The antibody covered a patch running from a helix, through a proline-containing loop, into a short hydrophobic stretch of strand, with neighbouring loops at the rim. This surface belongs to a stress-response A/B barrel domain-containing protein from Dictyostelia.

Target sequence: MSEQSLEHILFMQIKEDTSDTDIKRLTDCMEELKQLPGVLNISFGRNFSDRSGGYNWGYRVLFEKKSDLDFYGPHPIHEKLKAILNEVKSGPPLVCDYLVPKFPFNKY

Starting antibody Fv: VH: QVQLVQSGAEVKKPGASVKVSCKAFGYTFTKYNIHWVRQAPGQGLEWVGWINDTGRVAKYAQKFQGRVTMTRDTSISTAYMELSRLRSDDTAVYYCARNVWDGDKEYLDVWGQGTMVTVSS VL: DIQMTQSPSSVSASVGDRVTIACRASQDIIFFLNWYQQRPGKAPQLLIYAASNLQSGVPSRFSGSGSGTDFTLTINSLQPEDFATYYCQQVKQIPYTFGGGTKLEIK

A model of the two together, with the target as the first chain:
């Protein structure tokens, strides 16, 4: 049977006056999270779309399989990331989780 | 058992300050934000502000900006709200409530019992 | 700030009735809307989060619907314990404002 990968996508509301230092605190955590088992890729960037609806940052984690989210979620590094987000958020994120075929992800 | 226990009722004169405490039991205090909500007698709920899980960041409704300070002491699992330059229209029950945050959820799932603050001359 | 308008301000109903309470936001809040129940003399309690999700332990006779600016709380087959005041709250952006409340009274 083929196992599917998980796309874990967030549109974030981060205060416009958030310092580069606080953004670096976020990205440092994300670099550590990339090392967790089953994390295939993490990206984080400013949303420059004029159809953003106030969601000024994008965050994406590609997991090898759906169950990898269960390890990621309670992980201490992820808890640290959430604490920093709590400090800089201007509102809750939108979350989009969906399953994708594993192939051809290995070509990225 | 998860609960928030608030300090007792206060009677204050106009111009004074009040500091209400909110002590947490039965959960990991440092994993939740604390909100403060007030209710004047016979009136609806009014959001005052919140303080984040670590206590480093607080946000207030504009009408309270400059008069309210929210803090927390993680060593004793207690949050505080201090309101200064009290007016008679600050008479209300003041509630603390914890914010269940897990990425996509903002809601107040546990509330303190409320603290009546009466401002009269 | 986002203003939340509830209607009606009060409603009288009998045990067994179906009641609908409306909440309107002054701007689009997507689904970032909570409902609370407050019994006389008590702190509010969470009923519904994200417009339509029942909090654990809330009876299935409560339901929420809507998105954008228009939201509805529905109570099917009222019970004696449902006579209380109901508040909506938007949590799209700070300040997280409440509606004015709807008092549900026994007829």
């Amino acid at each position: 049977m083929s196992e599917q990968s998980l796309e874990h996508i967030l549109f974030m509301q981060i205060k416009e006056d958030t310092s580069d230092t606080d953004i670096k605190r976020l990205t440092d955590c994300m670099e550590e999270l990339k090392q967790l088992p089953g994390v295939l890729n993490i990206s984080f960037g400013r949303n420059f779309s004029d159809r953003s609806g106030g969601y000024n940052w994008g965050y994406r984690v590609l997991f090898e399989k759906k169950s990898d989210l269960d390890f990621y979620g309670p992980h201490p590094i992820h808890e640290k990331l959430k604490a920093i987000l709590n400090e800089v958020k201007s509102g809750p994120p939108l979350v989009c989780d969906y399953l994708v075929p594993k192939f051809p992800f290995n070509k990225y | 058992q998860v609960q928030l226990v608030q300090s007792g009722a206060e009677v204050k004169k106009p111009g004074a300050s009040v500091k209400v405490s909110c002590k947490a039991f039965g959960y990991t205090f440092t994993k939740y934000n604390i909100h403060w909500v007030r209710q004047a007698p016979g009136q609806g709920l009014e959001w005052v502000g919140w303080i984040n899980d670590t206590g480093r960041v607080a946000k207030y409704a504009q009408k309270f900006q400059g008069r309210v300070t929210m803090t927390r002491d993680t060593s004793i699992s207690t949050a505080y709200m201090e309101l200064s330059r009290l007016r008679s229209d600050d008479t209300a029950v003041y509630y603390c409530a914890r914010n269940v945050w897990d990425g996509d959820k903002e809601y107040l799932d546990v509330w303190g019992q409320g603290t009546m603050v009466t401002v009269s001359s | 700030d986002i203003q939340m308008t509830q209607s009606p301000s009060s409603v009288s109903a009998s045990v067994g009735d179906r009641v609908t309470i409306a909440c309107r936001a002054s701007q689009d809040i997507i689904f970032f809307l909570n409902w609370y129940q407050q019994r006389p003399g008590k702190a509010p309690q969470l009923l519904i989060y994200a417009a339509s999700n029942l909090q654990s332990g809330v009876p299935s006779r409560f339901s929420g619907s809507g998105s954008g600016t228009d939201f509805t709380l529905t109570i099917n087959s009222l019970q004696p314990e449902d006579f209380a005041t109901y508040y909506c709250q938007q949590v799209k952006q700070i300040p997280y404002t409440f509606g004015g409340g709807t008092k549900l009274e026994i007829k």

All structures and binding changes described here were predicted by computation, not observed in an experiment. Antibody residues are labelled heavy or light and the rest belong to the target, with numbering sequential along each chain rather than by an antibody scheme.

## Candidate 1: heavy 57, light 94

Heavy V57L with light I94M amounted to a large predicted setback against the starting design. Heavy V57, in CDR-H2, had rested against target E87, while light I94, in CDR-L3, had only grazed S90. Both replacements stayed hydrophobic but reached farther and lost their β-branching. The model could not place this antibody reliably, so a poorer fit was only a guess, and neither mutation was kept.

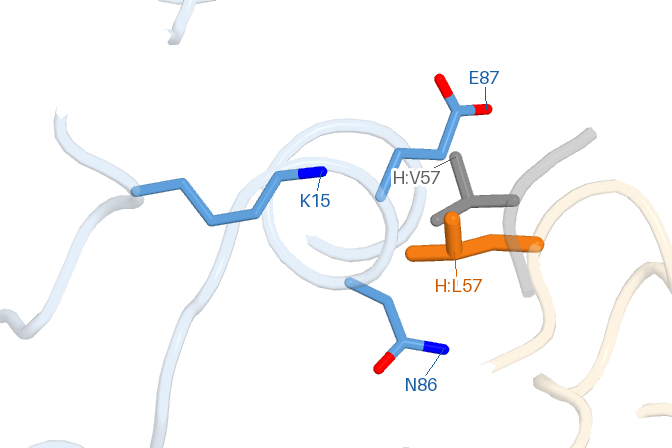
Heavy V57L is shown near target K15, N86 and E87, with the old side chain gray, the new one orange and the target residues blue. These views use one predicted model apiece and draw its polar contacts as dashes; the text counts only contacts that most of the models share.

## Candidate 2: heavy 57 and 104

With heavy V57Y and D104W, the antibody was predicted to grip the target worse. Heavy V57 had lain against target E87, and heavy D104, in CDR-H3, against V95. Large aromatic rings may have been hard to accommodate, but no dependable complex emerged to show where the trouble lay.

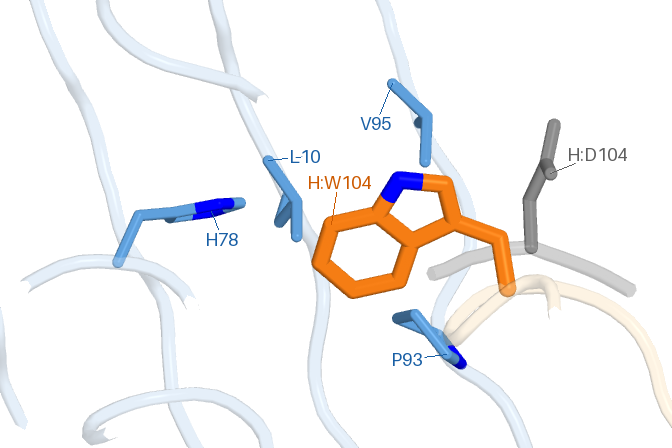
Heavy D104W is shown with target L10, H78, P93 and V95.

## Candidate 3: heavy 106

Heavy E106Y was expected to weaken binding. This CDR-H3 glutamate had formed a salt bridge with target K89 and leaned on P92. Tyrosine can stack on proline but cannot supply a negative charge, so the lost ion pair was a plausible cause, although the new binding geometry remained uncertain.

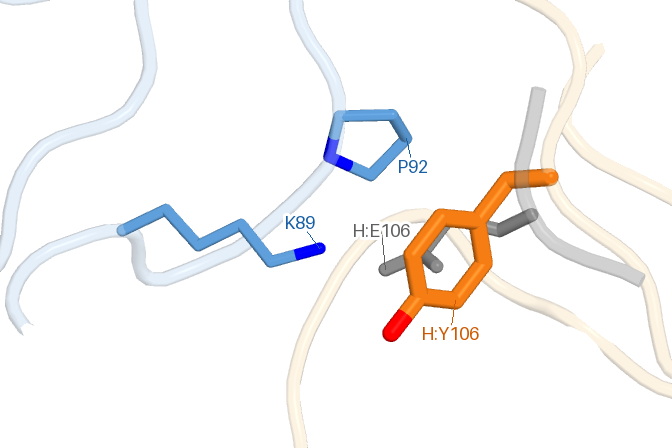
Heavy E106Y is shown with target K89 and P92.

## Candidate 4: heavy 53

For heavy D53Q, the prediction was an improvement, making this the best design so far. The CDR-H2 residue hydrogen-bonded to N86 on the target helix both before and after, so the bond alone did not explain the gain. Glutamine is longer and uncharged, and I suspect a neutral amide sat more comfortably beside a helix carrying the acidic E87.

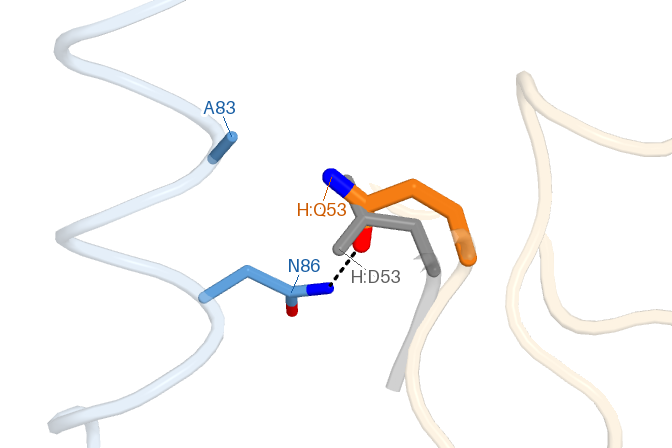
Heavy D53Q is shown with target A83 and N86.

## Candidate 5: heavy 53, light 92

With heavy Q53E and light K92M, the modelled grip was weaker than that of candidate 4. Heavy E53 still hydrogen-bonded to target N86 but brought back a negative charge. In CDR-L3, light M92 preserved the backbone hydrogen bond to target Q13 and the packing against Y55, yet lost lysine's side-chain bond to Q13. Either change could have been responsible, and both were dropped.

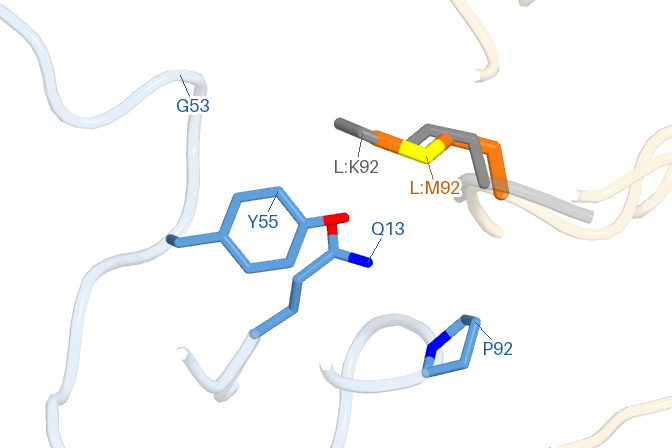
Light K92M is shown with target Q13, G53, Y55 and P92.

## Candidate 6: light 32

Light F32D was expected to weaken binding greatly. The CDR-L1 phenylalanine had covered target P92 and L94, where the loop enters the strand. The mutant could not be positioned with confidence, but a small, charged aspartate would presumably be a poor partner for that nonpolar surface.

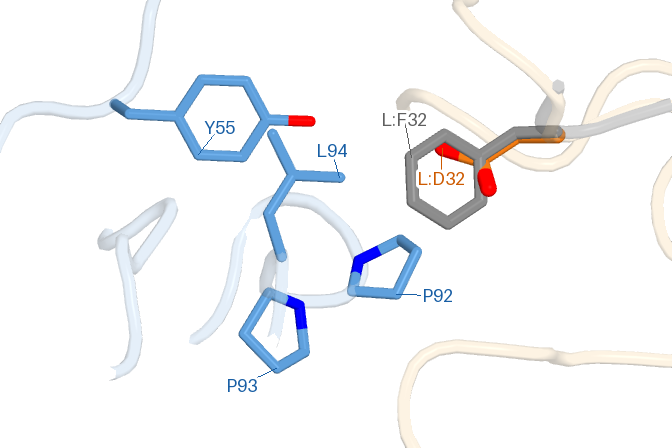
Light F32D is laid onto the earlier design's pose, beside target Y55, P92, P93 and L94.

## Candidate 7: heavy 52

Heavy N52K came out as a large predicted setback. The CDR-H2 asparagine had only brushed target N86 and E87, whereas lysine packed against both and hydrogen-bonded to the N86 backbone. However, heavy R56 and V57 both lost their packing against E87. The lysine seemed to have made its contacts at its neighbours' expense.

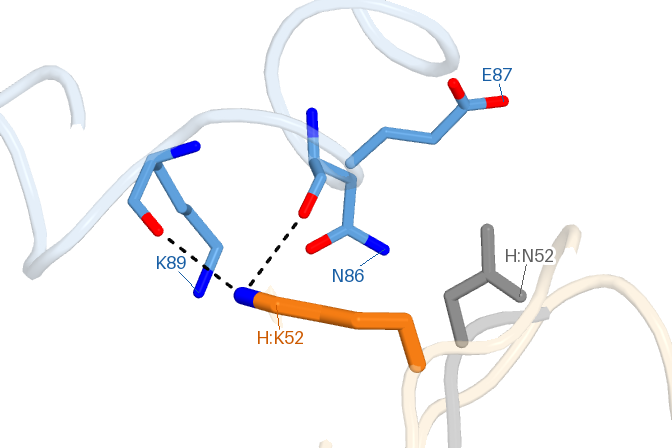
Heavy N52K is shown with target N86, E87 and K89.

## Candidate 8: heavy 103 and 106

With heavy G103R and E106R, the antibody was predicted to hold the target far less well. Heavy G103, in CDR-H3, had skimmed target P92, P93 and V95, while heavy E106 had paired with K89. Reversing the charge facing that lysine was a likely penalty, but without a trustworthy structure I could not apportion the loss between the two arginines.

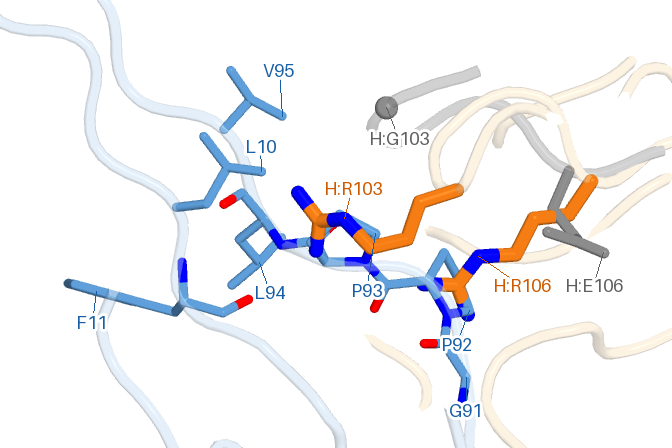
Heavy G103R and E106R are laid onto the earlier design's pose, near target L10, F11 and G91 through V95.

## Candidate 9: light 96

Light Y96K was expected to weaken binding sharply. This CDR-L3 tyrosine had made only glancing contact with target K89, G91 and P92, too little to explain the effect, and the mutant had no convincing placement. Lysine may have repelled K89, or the ring may have been supporting the antibody's own loops.

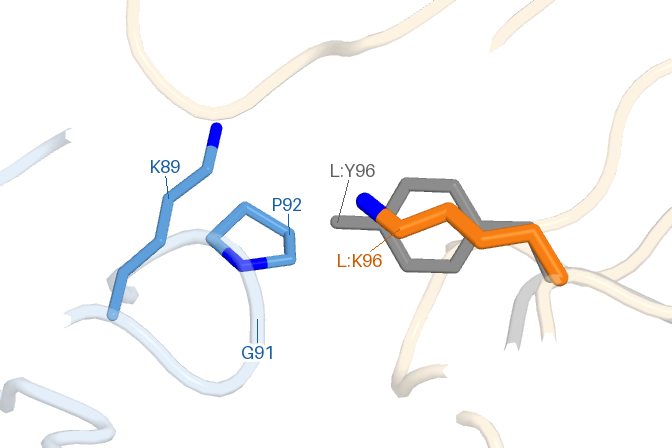
Light Y96K is laid onto the earlier design's pose, near target K89, G91 and P92.

## Candidate 10: light 91 and 93

Light V91N with Q93N was a predicted improvement over candidate 4, and the pair joined heavy D53Q in the best design so far. In CDR-L3, light N91 merely grazed target P92, as valine had. Light Q93 had hardly engaged target Q13 and S90, but the shorter asparagine hydrogen-bonded to Q13 and to the S90 backbone.

Elsewhere, heavy Q53 gained packing against target N86 and heavy W101 against L85 and K89, while heavy E106 lost its packing against P92. Better-placed hydrogen bonds offered an attractive explanation, but neither mutation was tried alone.

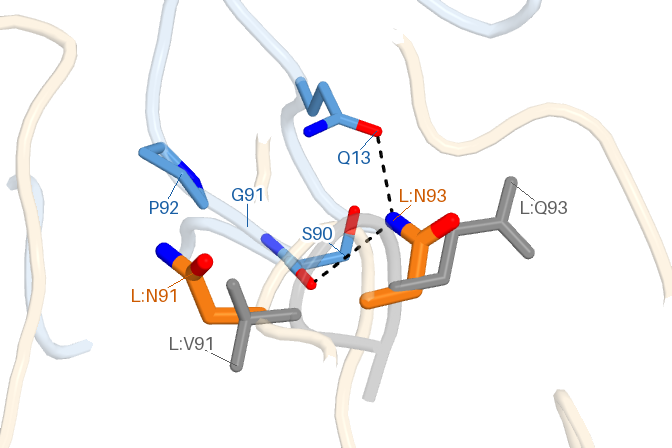
Light Q93N and V91N are shown with target Q13, S90, G91 and P92.

## Candidate 11: heavy 53

With heavy Q53E alone, the computed grip was far worse than that of candidate 10. Glutamate kept the hydrogen bond and packing with target N86 but lost the contact with A83, and light I94 lost a backbone-to-backbone hydrogen bond with S90. Since glutamate and glutamine are nearly the same size, and aspartate had also fared worse than glutamine, negative charge looked like the liability.

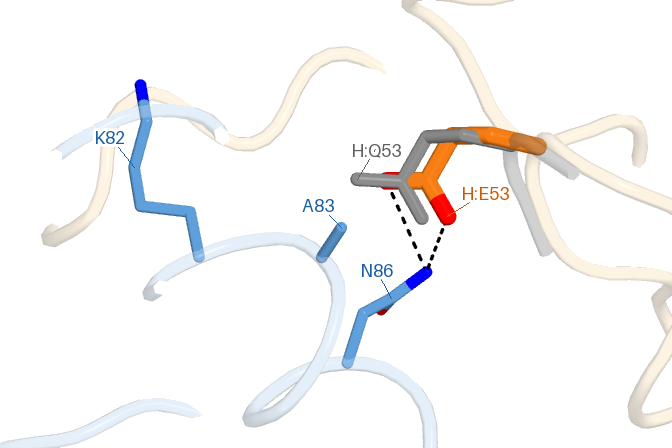
Heavy Q53E is shown with target K82, A83 and N86.

## Candidate 12: heavy 103

Heavy G103L was expected to leave binding about as it was, and it was not carried forward. Where glycine had scarcely reached the target, leucine packed against L10, K82, P93 and V95. Heavy D102 also gained a salt bridge with K82, while heavy Q53 lost its packing against N86. There was evidently room for a side chain, but that loss, or reduced loop flexibility, may have cancelled the benefit.

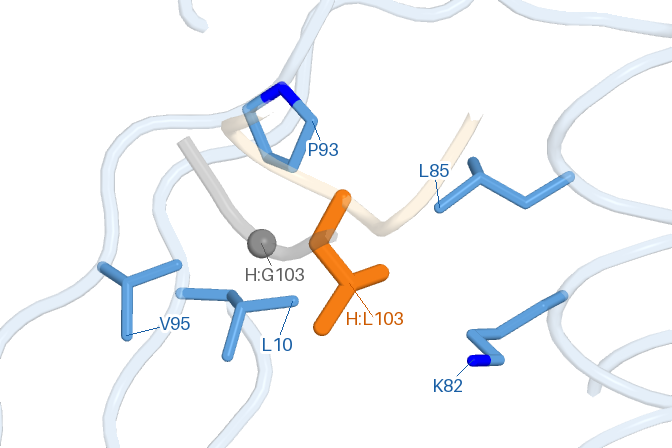
Heavy G103L is shown with target L10, K82, L85, P93 and V95.

## Candidate 13: light 92 and 96

For light K92L with Y96W, the prediction was a setback. Light L92 gave up both hydrogen bonds to target Q13 and the contact with Y55, settling against P92 instead. Light W96 found no consistent partner in place of tyrosine's faint contacts. Light N93 also lost its bonds to Q13 and S90, and heavy K59 its packing against K15, although heavy D104 picked up L94. The pair probably suffered from dismantling the polar network around CDR-L3.

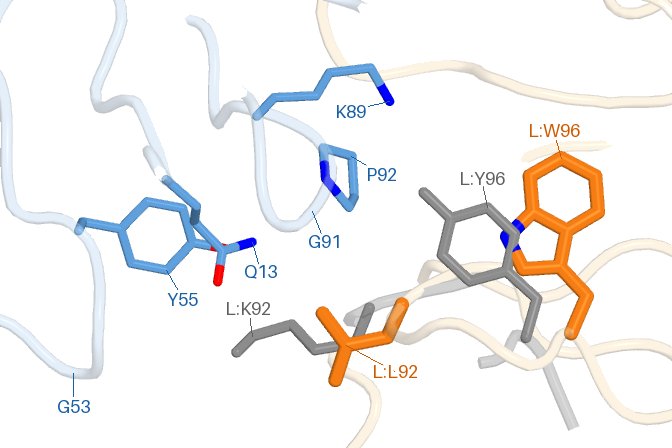
Light K92L and Y96W are shown with target Q13, Y55, K89 and P92 among the surrounding residues.

## Candidate 14: heavy 104 and 106

With heavy D104E and E106D, the predicted hold on the target was far weaker. The shorter heavy D106 no longer formed the salt bridge to target K89, while the longer heavy E104 left V95 and approached the like-charged D97. Heavy W50 gained packing against K89, and heavy W101 lost it against P93. Both charges were conserved, which suggested that their exact reach mattered.

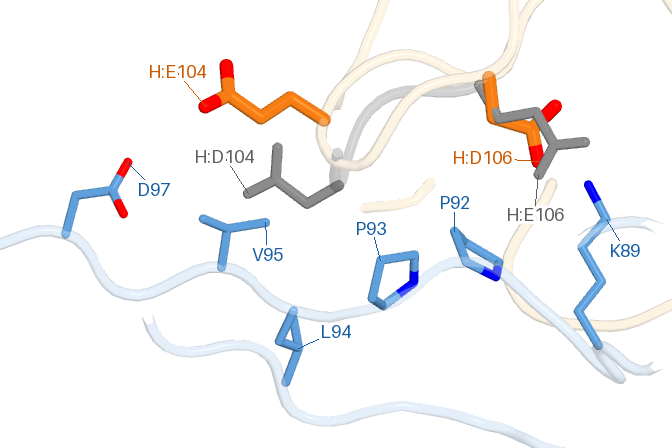
Heavy D104E and E106D are shown with target K89, P92 through V95, and D97.

## Candidate 15: heavy 56, light 31

Heavy R56L with light F31E was expected to weaken binding severely. Heavy R56, in CDR-H2, had packed against target E87 and formed a salt bridge with it, despite lying near the positive R25. Light F31, in CDR-L1, had rested on L94. No reliable complex was obtained, but losing an ion pair and putting a charge beside leucine plausibly outweighed any relief from repulsion by R25.

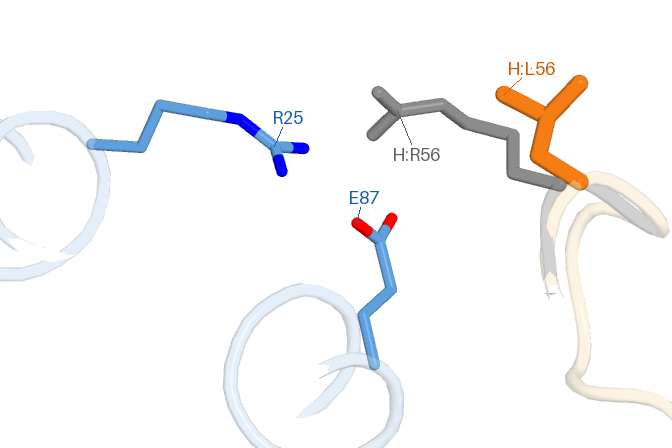
Heavy R56L is laid onto the earlier design's pose, near target R25 and E87.

## The final design

The overall best was candidate 10, carrying heavy D53Q, light V91N and light Q93N. It was predicted to bind far better than the starting antibody, with moderate confidence in the modelled interface.

Final sequence: VH: QVQLVQSGAEVKKPGASVKVSCKAFGYTFTKYNIHWVRQAPGQGLEWVGWINQTGRVAKYAQKFQGRVTMTRDTSISTAYMELSRLRSDDTAVYYCARNVWDGDKEYLDVWGQGTMVTVSS VL: DIQMTQSPSSVSASVGDRVTIACRASQDIIFFLNWYQQRPGKAPQLLIYAASNLQSGVPSRFSGSGSGTDFTLTINSLQPEDFATYYCQQNKNIPYTFGGGTKLEIK

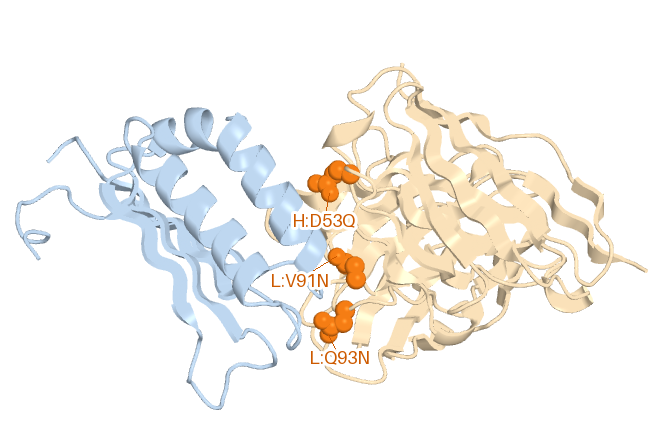
The whole final complex is shown with the target pale blue, the antibody pale orange and the side chains that differ from the start as orange spheres.

Along the target helix, the predictions favored a neutral glutamine at heavy 53, against A83 and N86. Around it, the best design retained heavy N33 bonded to N86, heavy R56 and the compact V57 against E87, and the broad ring of heavy W101 reaching K82, L85, N86, K89 and P93. At the loop and strand, the favored arrangement had a glutamate at heavy 106 reaching K89, a short aspartate at heavy 104 beside V95, and hydrophobic light I30, F31 and F32 over Y55, P92 and L94. Target Q13 and S90 were best served by hydrogen bonds from light K92, light N93 (introduced together with light N91) and the backbone of light I94.

The predictions argued against acids at heavy 53 or light 32, lysines at heavy 52 or light 96, and changes that sacrificed the salt bridge to K89. Larger residues at heavy 57 also fared poorly, though they were tried only alongside other mutations. Extra contacts alone were not enough: the predictions favored well-placed neutral amides that left the existing salt bridges and hydrophobic cover intact.